Client: What surface of the target does this binder cover?

Consultant: A mostly helical surface on a Mycobacteriaceae AbiEi antitoxin C-terminal domain-containing protein, where nonpolar and aromatic side chains lie among charged ones. The 68-residue minibinder meets it mainly with its first two helices.

Client: Here is the target sequence: MPTRLRGTDLRYVVVDHVYRHGPQAIPEIIEELGHLGFTVSGDSSKTISDALRWEVRRGRLRRLRRGCYGPAEMPRTTAQRIYRRAMTLRAEADVAMGRTDERFWHTLGGYL

And the starting binder: QNLSPKERVAAAEFLGAIEYAYLVSKTMIRKGTGAQKKKAFAFLKKMVEKAPQFPDLVKEFKEFLAEQ

Here is the predicted structure of the unmutated complex.
Amino acid sequence: MPTRLRGTDLRYVVVDHVYRHGPQAIPEIIEELGHLGFTVSGDSSKTISDALRWEVRRGRLRRLRRGCYGPAEMPRTTAQRIYRRAMTLRAEADVAMGRTDERFWHTLGGYL
Amino acid sequence: QNLSPKERVAAAEFLGAIEYAYLVSKTMIRKGTGAQKKKAFAFLKKMVEKAPQFPDLVKEFKEFLAEQ
């Protein structure tokens, strides 16, 4: 079952995604959010574009060209807060999609 | 302590994977199906038994298990 993202949670997952991958176009972000098990309310392109523009105004992203965004600079405490929330949301989406059984147990179970 | 830079990166990635597995396990216990809850409890109990080299994580796992 997909996890709906909105508001601050959407902005944080999107910022985290851009910082993990570097420059990203909006279609790439939409595709990856879907792969992660997320959905977005309304028109995905508009909603994600609004989130990206918001974070550019906050200085956390920069617009490299039309429809393409990259990392900027953030205080370390802000970056850590965004990362922790994004990790939690990704974990919730993985559980909701039923995707966590095989890789975790093979990797960690073999260690134990 | 006397790890090479490459070994430090690998250790950090392993700890990150354990931290993520813990977040997944907590989510499974709180919001998951019965099968997911069972797997998460088994994982946390296994970590408590077999990974004493991470005492802070083991303590946190025990505390979370006691709350359930």

How are the variants judged?

Consultant: Each is compared with the parent sequence, meaning the best design so far. All structures and binding outcomes here are computer predictions rather than measurements.

Client: Hypothetically, would L23R, F43Y and K50Q make the binder worse or better?

Consultant: Worse, by prediction. In the starting binder, L23 rests on target M87, F43 on target W105 and L108, and K50 on target L112. The variant has no reliable modelled placement, so its contacts are unknown. Added charge and polarity may suit these nonpolar partners poorly.

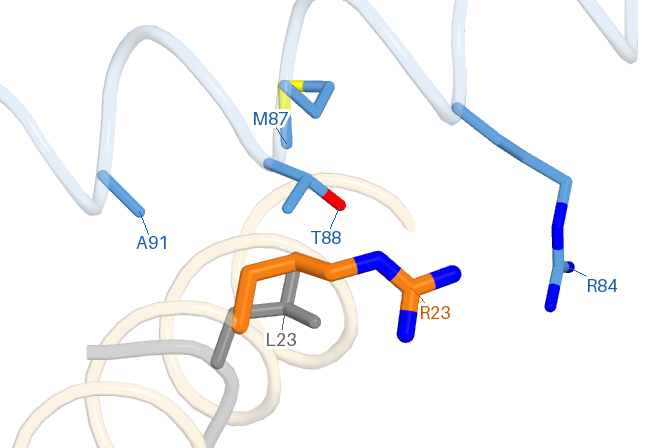
Binder L23R beside target R84, M87, T88 and A91, with the old side chain gray, the new one orange and target residues blue. The close-ups each come from a single predicted structure, whose polar contacts are dashed; the description keeps to bonds found in a majority of the models.

Client: Does the Y20E, A21V and T27Y variant lose or gain affinity?

Consultant: It loses predicted affinity, and again cannot be placed with confidence. All three positions face the target from helix 1. Glutamate removes the ring that lies against target M87, R90, A91 and F104, while the other mutations add bulk near target L108 and V95. Any of these could be responsible.

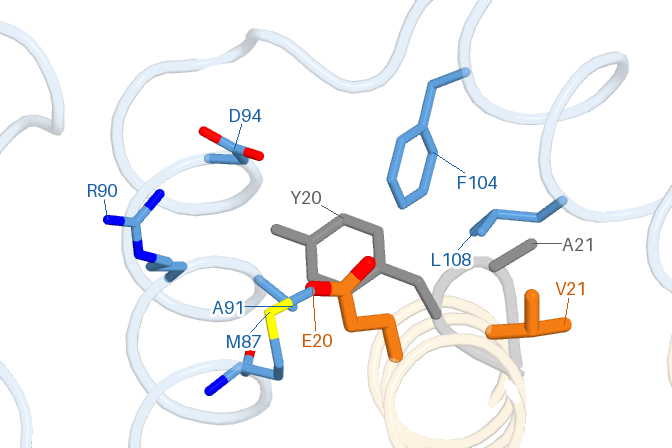
Binder Y20E and A21V with target M87, R90, A91, D94, F104 and L108.

Client: Is binding lost with M28L and K46M?

Consultant: No, predicted binding is gained, and both mutations enter the parent sequence. Binder position 28 still touches target V95, and position 46, in helix 2, still touches target L112. Leucine is less flexible than methionine, and K46M removes a charge beside a nonpolar partner, so either might improve an existing contact.

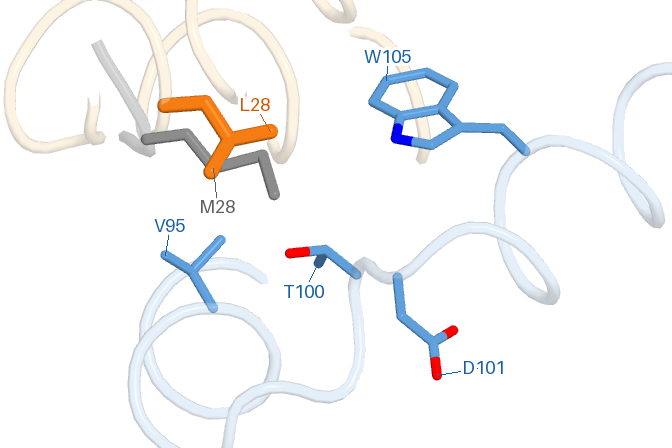
Binder M28L with target V95, T100, D101 and W105.

Client: Do F14Q and Y20F leave the target bound more firmly?

Consultant: Yes, more firmly in the model, so both carry forward. Binder Q14 adds a hydrogen bond to the backbone of target Y111. Binder F20 gives up tyrosine's hydrogen bonds to target D94 and the R90 and A91 backbone, but stays in place and reaches target F104. The two contributions cannot be separated here.

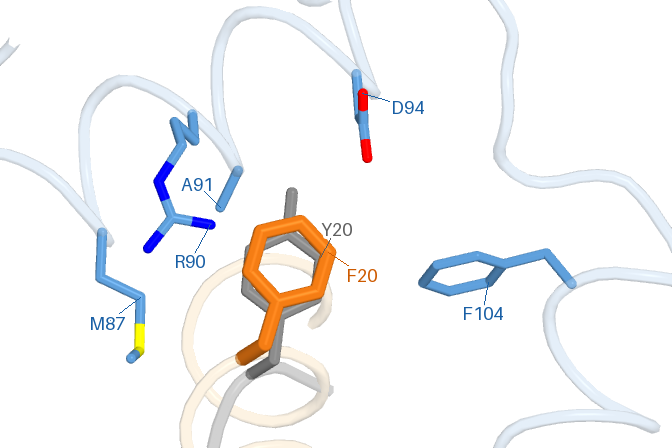
Binder Y20F among target M87, R90, A91, D94 and F104.

Client: Which better describes the L28M and F43Q variant, a stronger binder or a weaker one?

Consultant: A far weaker one, as predicted. Binder F43 covers target W105, L108 and L112, whereas Q43 meets only target F104, and binder position 28 loses target W105. The binder shifts, breaking its Q14 hydrogen bond. A polar amide is probably a poor cover for this hydrophobic patch.

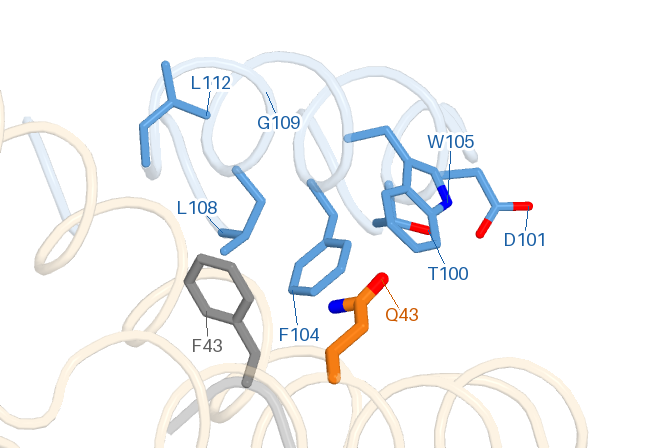
Binder F43Q near target F104, W105, L108 and L112.

Client: Would Q14W and K50I make binding worse or better?

Consultant: Worse, the model suggests. Binder W14 keeps the backbone hydrogen bond to target Y111 and reaches target L112, but binder I50 hardly meets L112 and binder I18 loses it. Helix 1 also gives up contacts with target M87 and R84. These losses may outweigh what the larger ring adds.

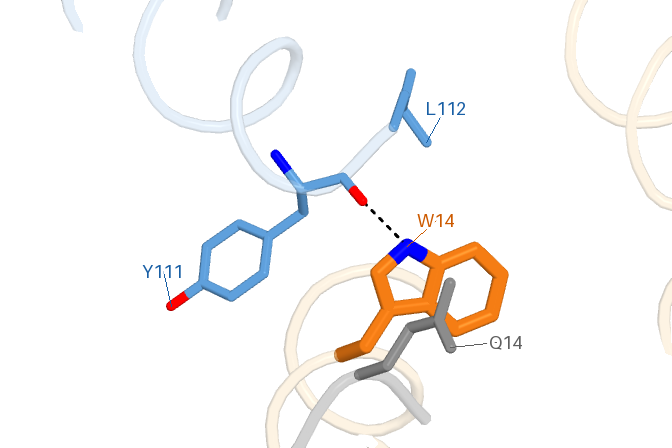
Binder Q14W beside target Y111 and L112.

Client: Do A21G and F43V lose or gain affinity relative to the parent sequence?

Consultant: They gain predicted affinity, and both are kept. Binder position 21 goes from resting on target L108 to grazing it, while binder V43 holds target W105 but lets go of L108 and L112. Both side chains shrink and touch less, so the contacts do not explain the gain.

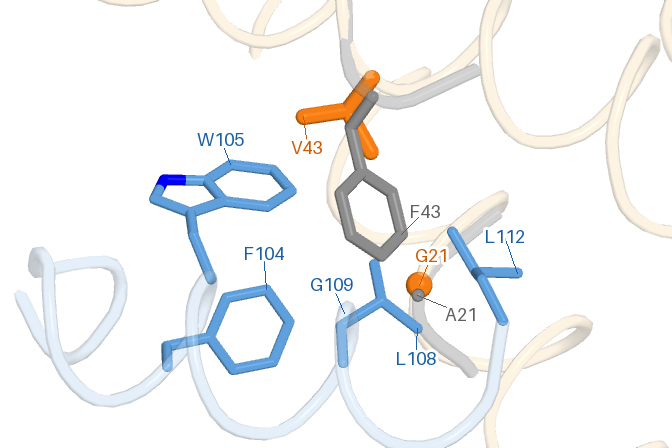
Binder F43V and A21G with target F104, W105, L108 and L112.

Client: Is binding lost with I18L, V43F and M47L?

Consultant: No, it is predicted to be preserved, and the parent sequence stands. The ring at binder position 43 regains target L108 and L112, and binder L18 adds target Y111. However, binder L47 only brushes L112, and binder V24 loses target W105. Gains and losses may cancel.

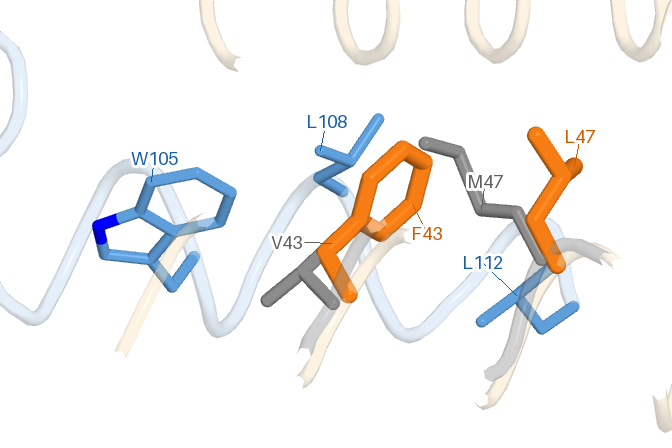
Binder V43F and M47L with target W105, L108 and L112.

Client: What if I18L and V43F come with M46E? Is the target held more firmly?

Consultant: No, about as firmly in the prediction, so none is adopted. Binder L18 and F43 make the contacts just described, and binder E46 lies against target L112 as methionine does. Glutamate's carbon stem may supply that contact while its charge stays exposed to water.

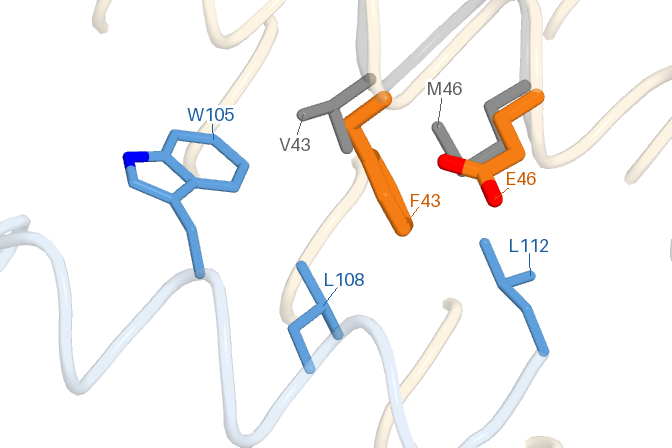
Binder V43F and M46E with target W105, L108 and L112.

Client: Is the V43F, M47L and F61T variant a stronger binder or a weaker one?

Consultant: A stronger predicted binder, and all three mutations join the parent sequence. Binder F43 again spans target W105, L108 and L112, while binder L47 loosens its contact with L112. Binder position 61, in helix 3, has no lasting target contact before or after. The same first two mutations are neutral alongside I18L, so adding T61 or retaining I18 seems to matter, though the contacts do not show why.

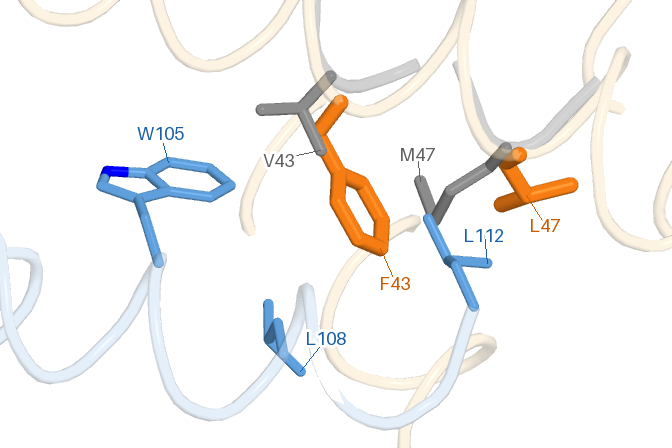
Binder V43F and M47L facing target W105, L108 and L112.

Client: Hypothetically, would E13W and L28V make it worse or better at binding?

Consultant: Worse, as modelled. Binder E13 hydrogen-bonds to target Y111 and lies against it, while W13 scarcely reaches it. Binder L28 spans target V95, T100 and W105, but the shorter valine keeps only V95. New hydrogen bonds from binder Q36 to target T100 apparently do not compensate.

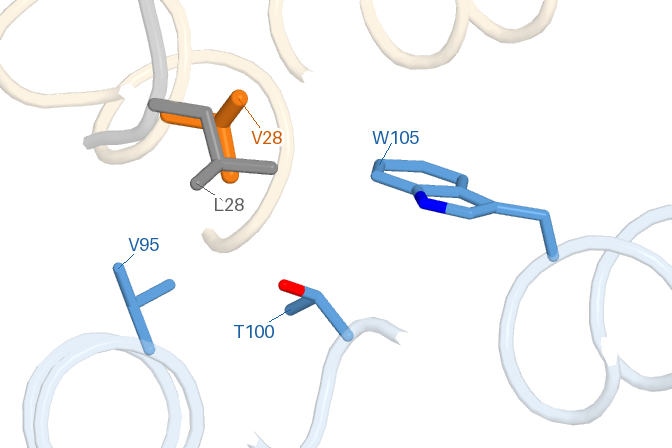
Binder L28V with target V95, T100 and W105.

Client: Does affinity fall or rise with A17I and K39A?

Consultant: Neither is expected, so the parent sequence stays. Binder position 17 touches target Y111 with either side chain. Binder A39 loses lysine's salt bridge to target E102 but keeps target W105, which binder A40 now meets too. The salt bridge appears dispensable, as ion pairs exposed to water often are.

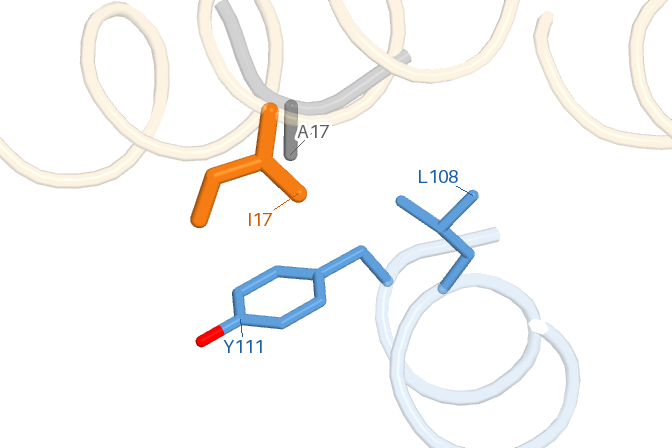
Binder A17I beside target L108 and Y111.

Client: Is binding lost with A40E, F43N and M46W?

Consultant: Yes, predicted binding declines sharply. Binder N43 retains only W105 of its three target partners. Binder E40 hydrogen-bonds to W105 and binder W46 leans on it, yet the binder shifts and helix 1 loses contacts with target Y111 and L112. The resemblance to the F43Q variant suggests that polarity at position 43 is costly.

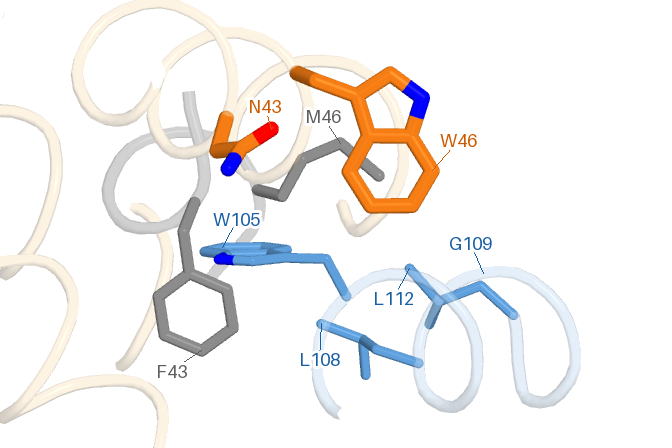
Binder F43N and M46W with target W105, L108, G109 and L112.

Client: Do F20Y and L23F leave the target bound more firmly?

Consultant: No, just about as firmly by prediction, and neither is kept. Binder Y20 recovers its hydrogen bonds to target R90, A91 and D94 but loses target F104. Binder F23 keeps target R84 and M87 but loses T88. The hydrogen bonds may only repay the lost packing and the cost of taking a hydroxyl out of water.

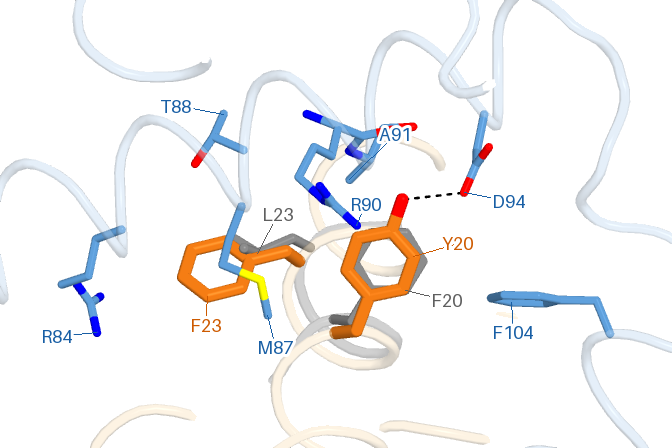
Binder F20Y and L23F with target R84, M87, T88, R90, A91, D94 and F104.

Client: Which describes G16E, L23A and E60K, a stronger binder or a weaker one?

Consultant: Neither; it is computed to bind equivalently, leaving the parent sequence unchanged. Binder position 16 only skims the target either way. Binder A23 gives up leucine's close fit against target R84, M87 and T88, and E60K removes a salt bridge from helix 3 to R84. It also parts binder K26 from the similarly charged R84, which might offset those losses.

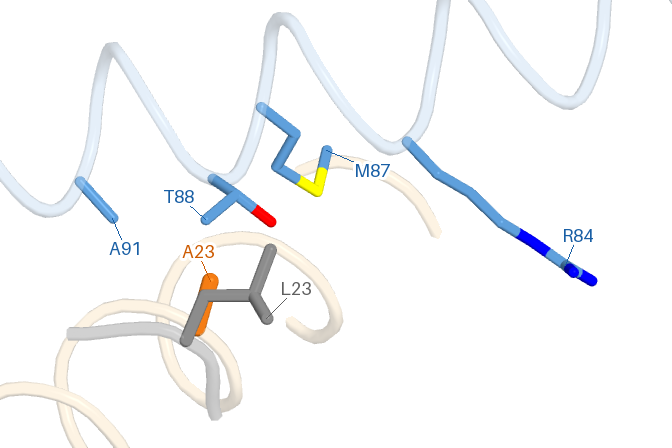
Binder L23A near target R84, M87, T88 and A91.

Client: Would F20Y with F43D make binding worse or better?

Consultant: Far worse, in the prediction. Binder Y20 makes its familiar hydrogen bonds, but binder D43 loses target L108 and L112, and binder L28 and K39 both come away from target W105. Since F20Y is tolerated alongside L23F, the likelier cause is aspartate's charge against a hydrophobic patch.

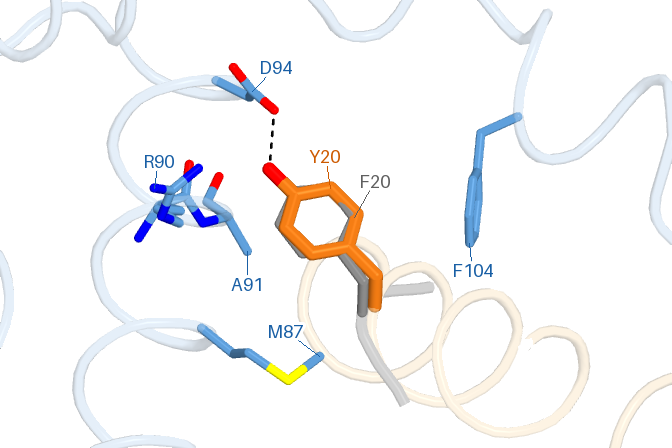
Binder F20Y among target M87, R90, A91, D94 and F104.

Client: Does the E13V and L28Y variant lose or gain affinity?

Consultant: It loses a great deal of predicted affinity. Binder V13 cannot make glutamate's hydrogen bond to target Y111 and hardly touches it. Binder Y28 keeps leucine's partners and adds hydrogen bonds to target T100. The loss at Y111, the burden of accommodating a larger, more polar side chain at position 28, or both could be responsible.

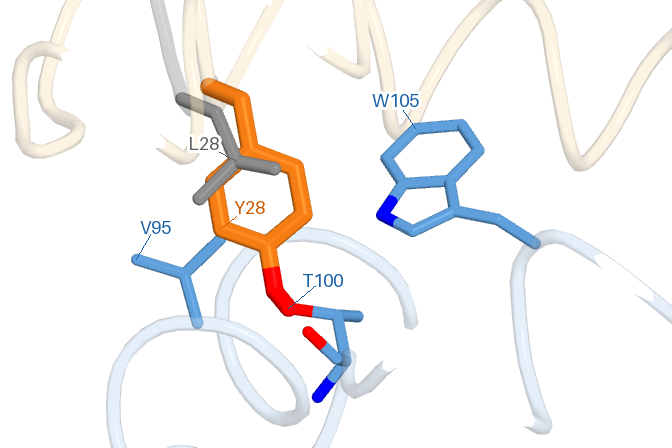
Binder L28Y with target V95, T100 and W105.

Client: Is binding lost when L28Y is paired with G16V?

Consultant: Yes, modelled binding declines. Binder V16, like glycine, only grazes target Y83 and M87. Binder Y28 again hydrogen-bonds to target T100, but binder I18 loses target L112 and binder E19 loses target M87. Two declines cast suspicion on L28Y, although neither variant isolates it.

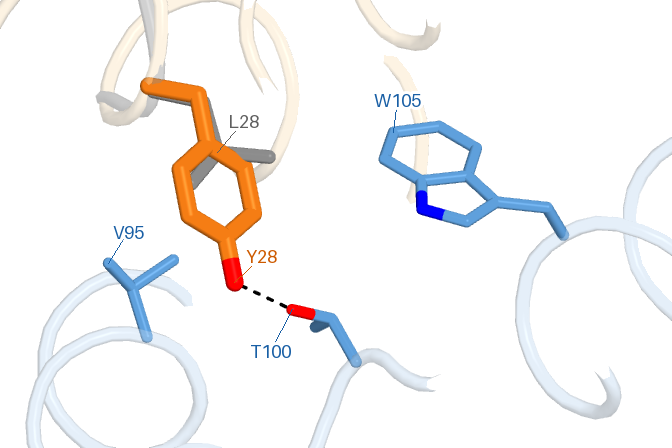
Binder L28Y beside target V95, T100 and W105.

Client: Do E19D, F20L and K39G leave the target held more firmly?

Consultant: No, much less firmly, as predicted. Binder D19 keeps the hydrogen bond to target Y83 but loses target M87. Binder L20 misses target D94 and F104, which phenylalanine reaches, and binder G39 loses the salt bridge and most contact with target W105. Because an earlier variant tolerates K39A, reduced packing or glycine's weakening of helix 2 seems likelier to matter than the missing charge.

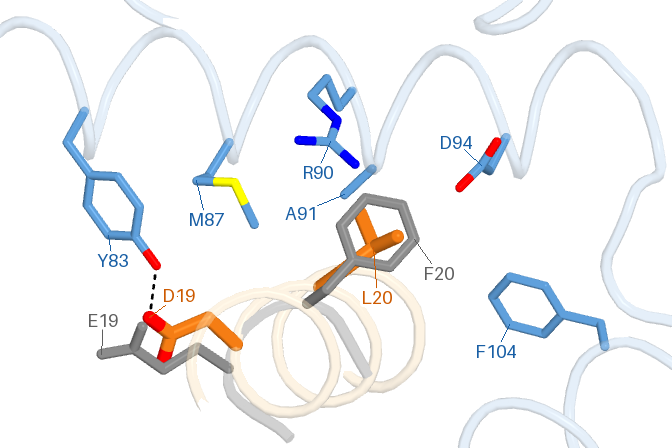
Binder F20L and E19D with target Y83, M87, R90, A91, D94 and F104.

Client: Which design comes out best overall?

Consultant: The parent sequence established by V43F, M47L and F61T. It is predicted to bind far better than the start, with a confidently modelled interface. It carries F14Q, Y20F, A21G, M28L, K46M, M47L and F61T, with position 43 back at its original phenylalanine.

Its sequence is: QNLSPKERVAAAEQLGAIEFGYLVSKTLIRKGTGAQKKKAFAFLKMLVEKAPQFPDLVKETKEFLAEQ

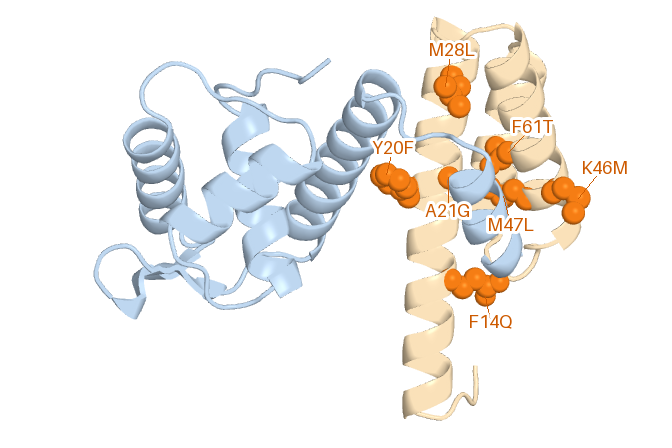
The whole final complex, with the target pale blue, the binder pale orange and side chains that differ from the start as orange spheres.

Client: So what does this target want from a binder?

Consultant: The predictions favor nonpolar cover for target W105, L108 and L112, centered on binder position 43 and supported by binder M46 and K50. Phenylalanine and valine at 43 both appear in improved designs. In helix 1, they favor an aromatic ring at position 20, with or without a hydroxyl, against target M87, R90 and A91, and leucine at 28 across target V95, T100 and W105. Target Y111 appears to suit hydrogen-bonding partners such as binder E13 and Q14. Binder position 23 and the salt bridges from K39 and E60 look more forgiving.

Above all, the predictions argue against glutamine, asparagine or aspartate at binder position 43. Variants that lose the ring at 20, replace E13 with a hydrophobic residue, or put valine or tyrosine at 28 also fare worse. These mutations all come in combinations, so each preference is an inference, but extra hydrogen bonds repeatedly fail to rescue a variant that gives up nonpolar packing.